Researcher: The target is a predicted acetyltransferase from Actinomyces, possibly just one domain of it: MFADMDGTSTEHLREATAAWVEAALASAEHRIVVVEVDGDVVSCAMARLEHGAPAPSCPSGTSAVIFTVVTRRHARGRGYARRCLEALLEWAADRADRADLQASDQGASLYASLGFAPAAYRSMRRPLDG

The starting design is a nanobody, numbered sequentially along its chain: QVQLQESGGGLVQAGGSLRLSCAASGTTFRILIMGWYRQAPGKEREFVAAIVGRSLTVYADSVKGRFTISRDNAKNTVYLQMNSLKPEDTAVYYCAVLLKDRGGVLSDPYWGQGTQVTVSS

Co-folded model of the target and the binder:
């Protein structure tokens, strides 16, 4: 997710930024962390709280879902995504029992170093017609 | 707390122009995002435009090419130049800002009181 996005293109950054703004303005249960260099955003991560039934891996039923991790191409390899994720995980620790994300292949080693492991069960998706 | 002072709304004929402004004060935190939303009667509030950091701008598709957002960082003021106005642009326009702390964490949004824009046919 984060490593695969091209942050150097103005149009790609604009599209990612629209998602940020909408997510940031939608609910108090969202958290957004950024890194700025010289007034420009070079990395961002976003999470939201999700509330479900209690489970052994999530006794409160509340998890933090990380749905955006992006770093501009020219800013990669400098620990910015890690800084964003560490701040999100610190926020989530007081509010949720588990943090979840969908890992790209390129992000997998970063997420593992932060304590993420593959989920016990596969994600499955069924499109629904309107 | 953060105070937002909006101005520039009013009544204008279709095809006309208005310039909205919103000055933010009352904070020592970096104002990372400044933007505009609007809400027409009976509709949900919708995104119009935002400027992130120094110069990254984002626009809703319905206003691209007609509206221009800019900011004056020395004054913590955001502007929305609205050209080629249409009756469907009629709404209350709300300024919004998001602060950033030293750790990079964004605040919840701070909202202005809104300013009415009415575009007559």
């Amino acid at each position: 997710m984060f490593a695969d996005m091209d942050g150097t293109s103005t149009e790609h950054l604009r599209e990612a930024t629209a998602a940020w703004v909408e997510a940031a303005l939608a609910s108090a249960e969202h958290r957004i962390v950024v890194v700025e260099v010289d007034g420009d955003v070079v990395s961002c991560a976003m999470a939201r709280l999700e509330h479900g039934a209690p489970a052994p891996s999530c006794p409160s039923g509340t998890s933090a879902v990380i749905f955006t991790v992006v770093t501009r191409r020219h800013a990669r390899g400098r620990g910015y995504a890690r800084r964003c994720l560490e701040a999100l995980l610190e926020w989530a620790a007081d509010r949720a029992d588990r943090a979840d994300l969908q890992a790209s292949d390129q992000g997998a080693s970063l997420y593992a170093s932060l304590g993420f492991a593959p989920a016990a069960y596969r994600s499955m998706r069924r499109p629904l017609d309107g | 707390q953060v105070q937002l002072q909006e101005s520039g709304g009013g009544l204008v004929q279709a095809g006309g122009s208005l310039r909205l402004s919103c000055a933010a004060s009352g904070t020592t935190f970096r104002i990372l995002i400044m933007g505009w939303y609007r809400q027409a009667p009976g509709k949900e509030r919708e995104f119009v435009a935002a400027i992130v950091g120094r110069s990254l701008t984002v626009y809703a598709d319905s206003v691209k090419g007609r509206f221009t957002i800019s900011r004056d960082n020395a004054k913590n003021t955001v502007y929305l130049q609205m050209n080629s106005l249409k009756p469907e642009d009629t709404a209350v326009y709300y300024c919004a800002v998001l602060l950033k702390d030293r750790g990079g964490v964004l605040s919840d949004p701070y909202w202005g009181q809104g300013t009415q824009v009415t575009v007559s046919s």

How does it sit?

Modeller: Every structure and outcome here comes from computation, not experiment. CDR3 lies along a target strand, with G104 and L106 making backbone hydrogen bonds to the target's V34 and I32. Binder R30 and K100 form salt bridges with target E36, and R54 holds the target's D38–D40 turn. Other CDR2 and framework residues cover the target helix from R14 to L25.

Researcher: What does R54K+L106F do?

Modeller: It ranks far lower than the start. Binder R54 loses its hold on target D38, G39 and D40, and L106 its packing against target I32 and V34, since no reliable pose emerges. Lysine offers fewer hydrogen bonds and phenylalanine needs more room, so either could be responsible.

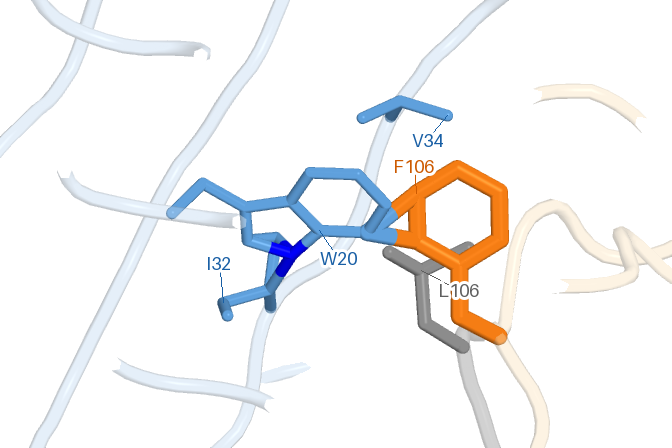
L106F near target W20, I32 and V34, with the old side chain gray, the new one orange and target residues blue. The close-ups each come from a single predicted structure, whose polar contacts are dashed; only those that persist from model to model count as bonds in the text.

Researcher: And L56Y+D108K, in CDR2 and CDR3?

Modeller: Predicted affinity is higher, making this the best design so far. The contacts don't explain why. Binder L56 lies against target L13, R14 and T17, whereas tyrosine only grazes R14, and K108 finds no lasting partner. Replacing aspartate with lysine may suit this acidic target, but the swaps aren't separated.

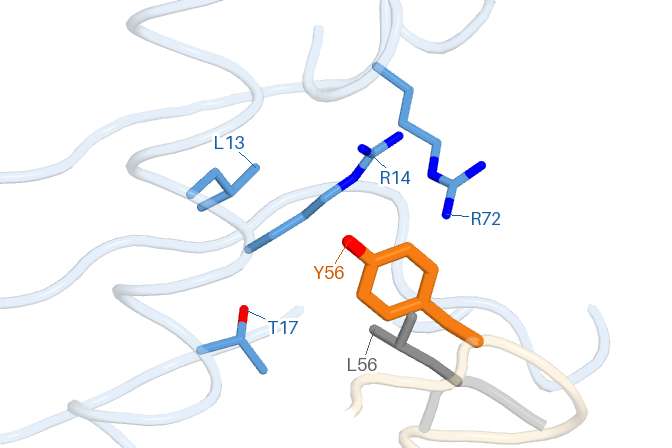
L56Y beside target L13, R14, T17 and R72.

Researcher: What about L32Y+Y56L+G103R, one swap in each CDR?

Modeller: That candidate is expected to reduce affinity sharply. Binder L32 normally rests on target V34 and E36, while Y56 and G103 have only marginal contacts. After the swaps there is no dependable pose. Tyrosine may be too bulky at 32, though three changes leave the cause open.

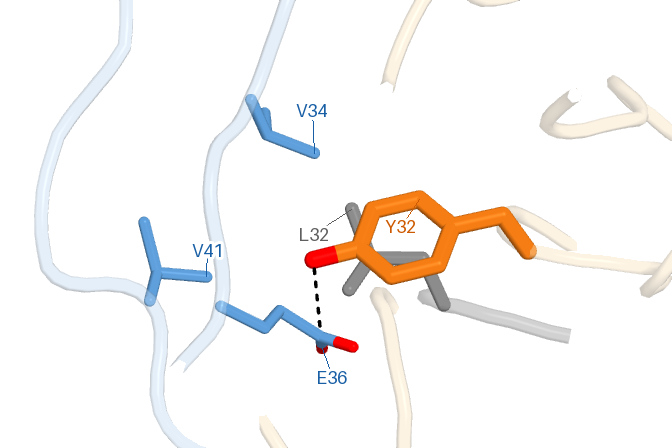
L32Y with target V34, E36 and V41.

Researcher: How does R54N+S107N fare?

Modeller: It ranks lower than the best design so far. Binder N54 keeps the backbone bond to target G39 and adds one to D40, but loses arginine's hydrogen bond to the D38 backbone. N107 merely brushes target L25. A long, positive side chain probably suits this acidic turn better, and new bonds from binder R30 and S55 don't appear to compensate.

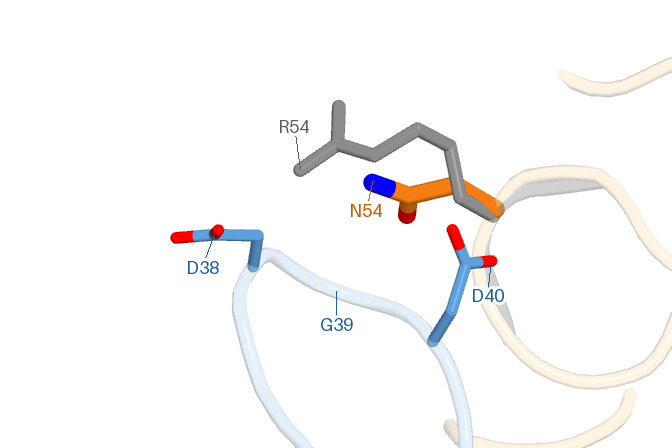
R54N at target D38, G39 and D40.

Researcher: Suppose the swaps are R30K+L106A.

Modeller: Predicted affinity is much lower, and the complex has no trustworthy pose. Lysine keeps the charge that binder R30 presents to target E36, but lacks its forked tip. Alanine removes most of the side chain covering target I32 and V34. Lost hydrophobic packing is a plausible cause, though not an isolated one.

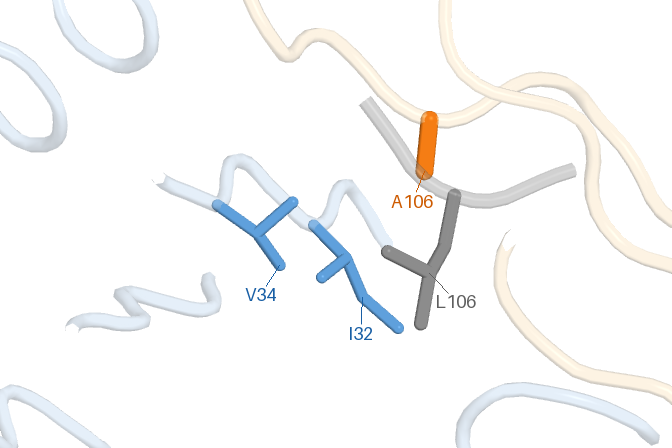
L106A next to target I32 and V34.

Researcher: What happens with A96W+G103R+L106I, all in CDR3?

Modeller: This is expected to enhance affinity, and it becomes the best design so far. Binder W96 reaches target E22, where alanine had no stable contact. R103 forms a salt bridge with target E90. I106 keeps leucine's backbone bond and packing and adds target L25. Elsewhere, binder R45 pairs with E22 and Y56 hydrogen-bonds to target R14. Any of the swaps could contribute, and G103R's earlier showing may reflect the swaps accompanying it.

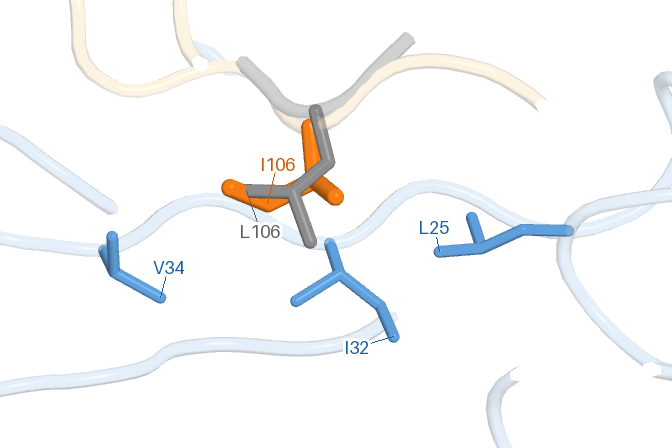
L106I among target L25, I32 and V34.

Researcher: And L32F+Y56L+I106L?

Modeller: It ranks much lower, and the nanobody docks differently. Binder residue 56 leaves target M1 and R14 for V41, S43 and V70, while 106 loses its strand contacts. F32 touches target V34 and V41 as well as E36, but in that altered pose. The start has both leucines, so neither is inherently incompatible. The ring at 32, or losing tyrosine's hydrogen bonds in this background, may be to blame.

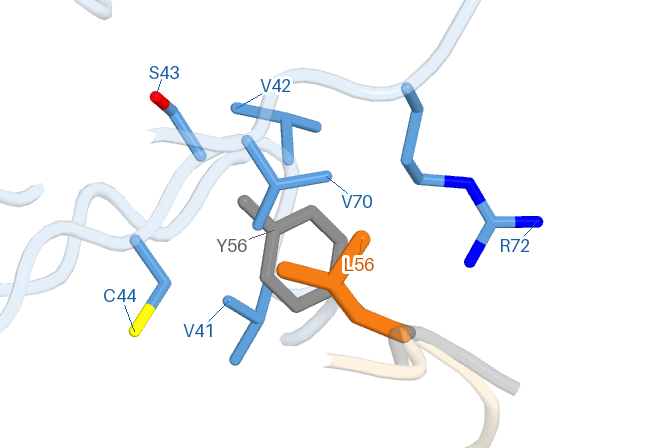
Y56L, with the old binder laid onto the new pose, near target V41, S43, V70 and R72.

Researcher: What about Y56M+V58L, both in CDR2?

Modeller: Predicted affinity is far lower, again with a different pose. Binder M56 lands on target V41, S43, C44 and V70, and L58 on C44, M46 and T68, abandoning the contacts at M1 and R14. Methionine cannot replace tyrosine's hydroxyl, and extra hydrophobic bulk at 58 may favor this other patch.

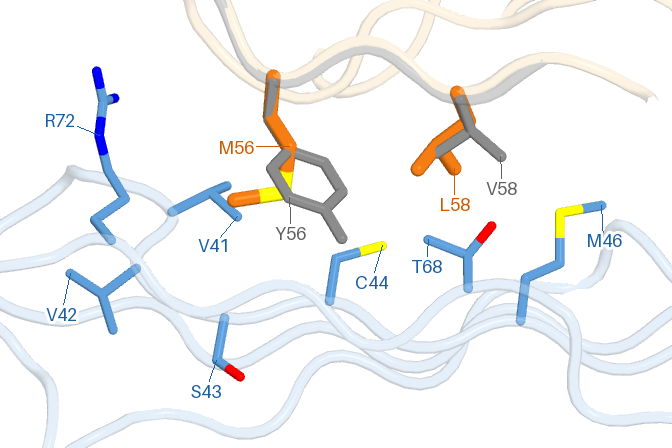
Y56M+V58L, with the old binder laid onto the new pose, near target V41, S43, C44, M46 and T68.

Researcher: How does V105I+P109K compare?

Modeller: A large reduction in affinity is expected, with no convincing pose. In the best design so far, binder V105 leans on target R31, and P109 sits against E22, L25 and A26. Lysine would remove a compact, rigid contact that may also shape CDR3. That seems the more disruptive swap, but the extra bulk of isoleucine could matter too.

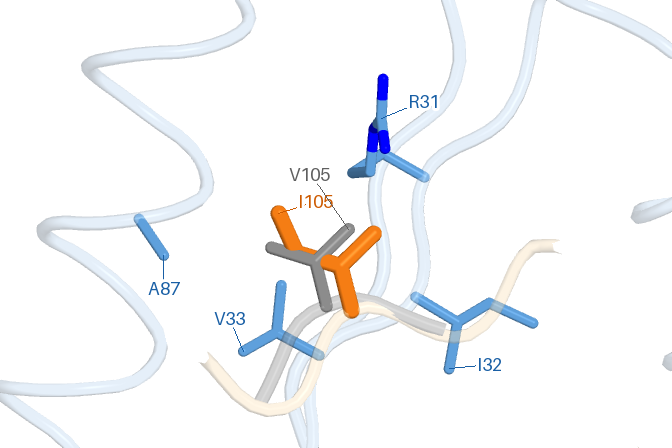
V105I beside target R31, I32, V33 and A87.

Researcher: And L32I+L98A?

Modeller: It ranks higher and takes over as the best design so far. Binder I32 contacts target E36 just as leucine does. A98 largely withdraws from target L25, and binder W96 now packs there, so the smaller residue may make room for the tryptophan. Binder V52 also gains target F2, although Y56 loses its hydrogen bond to R14. Neither swap can be credited alone.

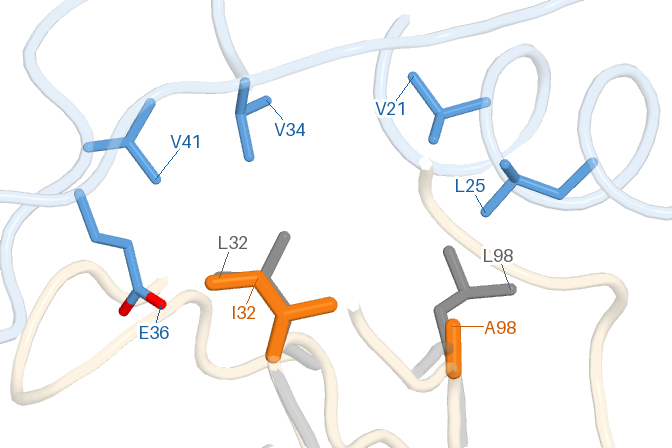
L32I+L98A with target V21, L25, V34, E36 and V41.

Researcher: What does A98N+R103G+I106L give?

Modeller: Much lower predicted affinity. Glycine at 103 gives up the salt bridge to target E90. Binder N98 presses on target L25 while W96 loses that contact, putting a polar amide against a hydrophobic side chain. L106 retains isoleucine's contacts, which points toward the other two swaps.

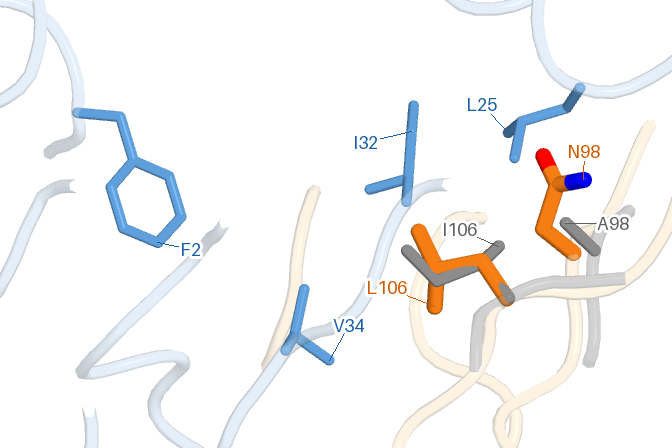
I106L and A98N near target F2, L25, I32 and V34.

Researcher: And S55A+I106L?

Modeller: Predicted affinity is essentially unchanged, so the best design so far stays. Binder S55 only skims target D40, and alanine makes no lasting contact. L106 again matches isoleucine's contacts. Binder Y56 regains its bond to target R14, while K100 loses its salt bridge to E36. Unless the effects cancel, leucine and isoleucine are about equally suitable at 106.

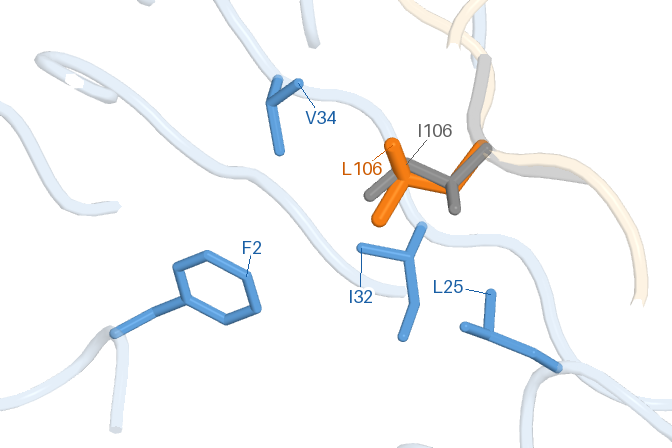
I106L with target F2, L25, I32 and V34.

Researcher: What about replacing two glycines, G53S+G104E?

Modeller: The candidate ranks far lower despite new contacts. Binder S53 hydrogen-bonds to target E36 and G39. E104 keeps the backbone bond to target V34, packs against V35 and pairs with R83. However, binder K100 loses its E36 salt bridge, R54 its bond to D38, and V52 its contact with F2. The added side chains may strain the loops or displace better interactions.

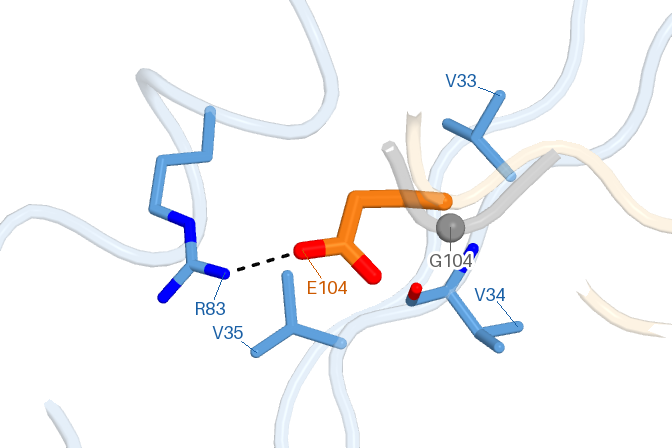
G104E beside target V33, V34, V35 and R83.

Researcher: How does W96N+R103N+G104F do?

Modeller: It is expected to reduce affinity greatly. Binder N96 scarcely reaches target E22 and leaves L25, both of which tryptophan covers. Neutral N103 loses the salt bridge to target E90. F104 keeps the backbone bond and rests on target R83, which apparently cannot offset the lost packing and charge, and may carry its own cost.

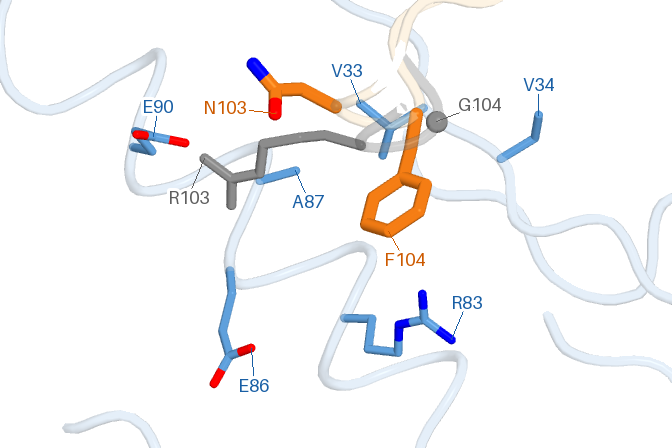
G104F and R103N near target V33, V34, R83, E86, A87 and E90.

Researcher: And R103Y+I106T?

Modeller: Predicted affinity is far lower, and no credible pose forms. Tyrosine cannot supply binder R103's charge to target E90. Threonine is branched like isoleucine, but smaller and polar, probably a poor match for target L25, I32 and V34. Their separate costs are unknown.

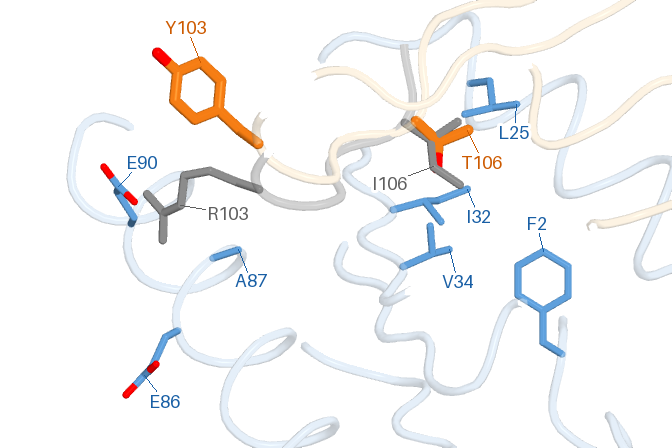
I106T and R103Y with target L25, I32, V34, E86, A87 and E90.

Researcher: Which design is best overall?

Modeller: The one carrying L32I+L56Y+A96W+L98A+G103R+L106I+D108K. It ranks far higher than the start and has a confidently predicted interface. Its sequence is: QVQLQESGGGLVQAGGSLRLSCAASGTTFRIIIMGWYRQAPGKEREFVAAIVGRSYTVYADSVKGRFTISRDNAKNTVYLQMNSLKPEDTAVYYCWVALKDRRGVISKPYWGQGTQVTVSS

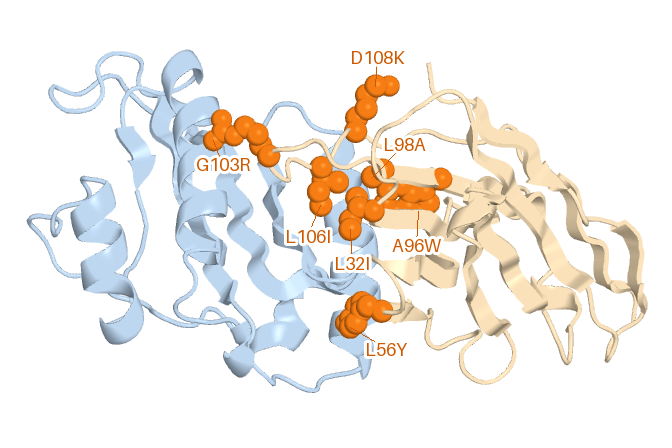
The final complex, with the target pale blue, the binder pale orange and side chains that differ from the start as orange spheres.

Researcher: What does this target want from a binder?

Modeller: The predictions favor a CDR3 that pairs with the target strand through the backbones of 104 and 106, with glycine at 104 and isoleucine or leucine at 106 covering target L25, I32 and V34. Binder W96 and P109 pack against target E22 and L25, apparently helped by a small residue at 98.

Around that core, they favor positive side chains facing the target's acids: binder R30 and K100 at E36, R54 at D40, R103 at E90, R45 at E22 and K64 at E11. Tyrosine at 56 ends up hydrogen-bonding to target M1 and D4, with binder V58 against R14.

Since swaps always come in combination, the cautions are inferences. The predictions disfavor aromatic rings at binder 32, an aromatic, tiny or polar residue at 106, replacing P109 or the glycines at 53 and 104, and giving up Y56, W96 or the arginines at 54 and 103. New contacts alone are a poor guide when they come at the expense of these.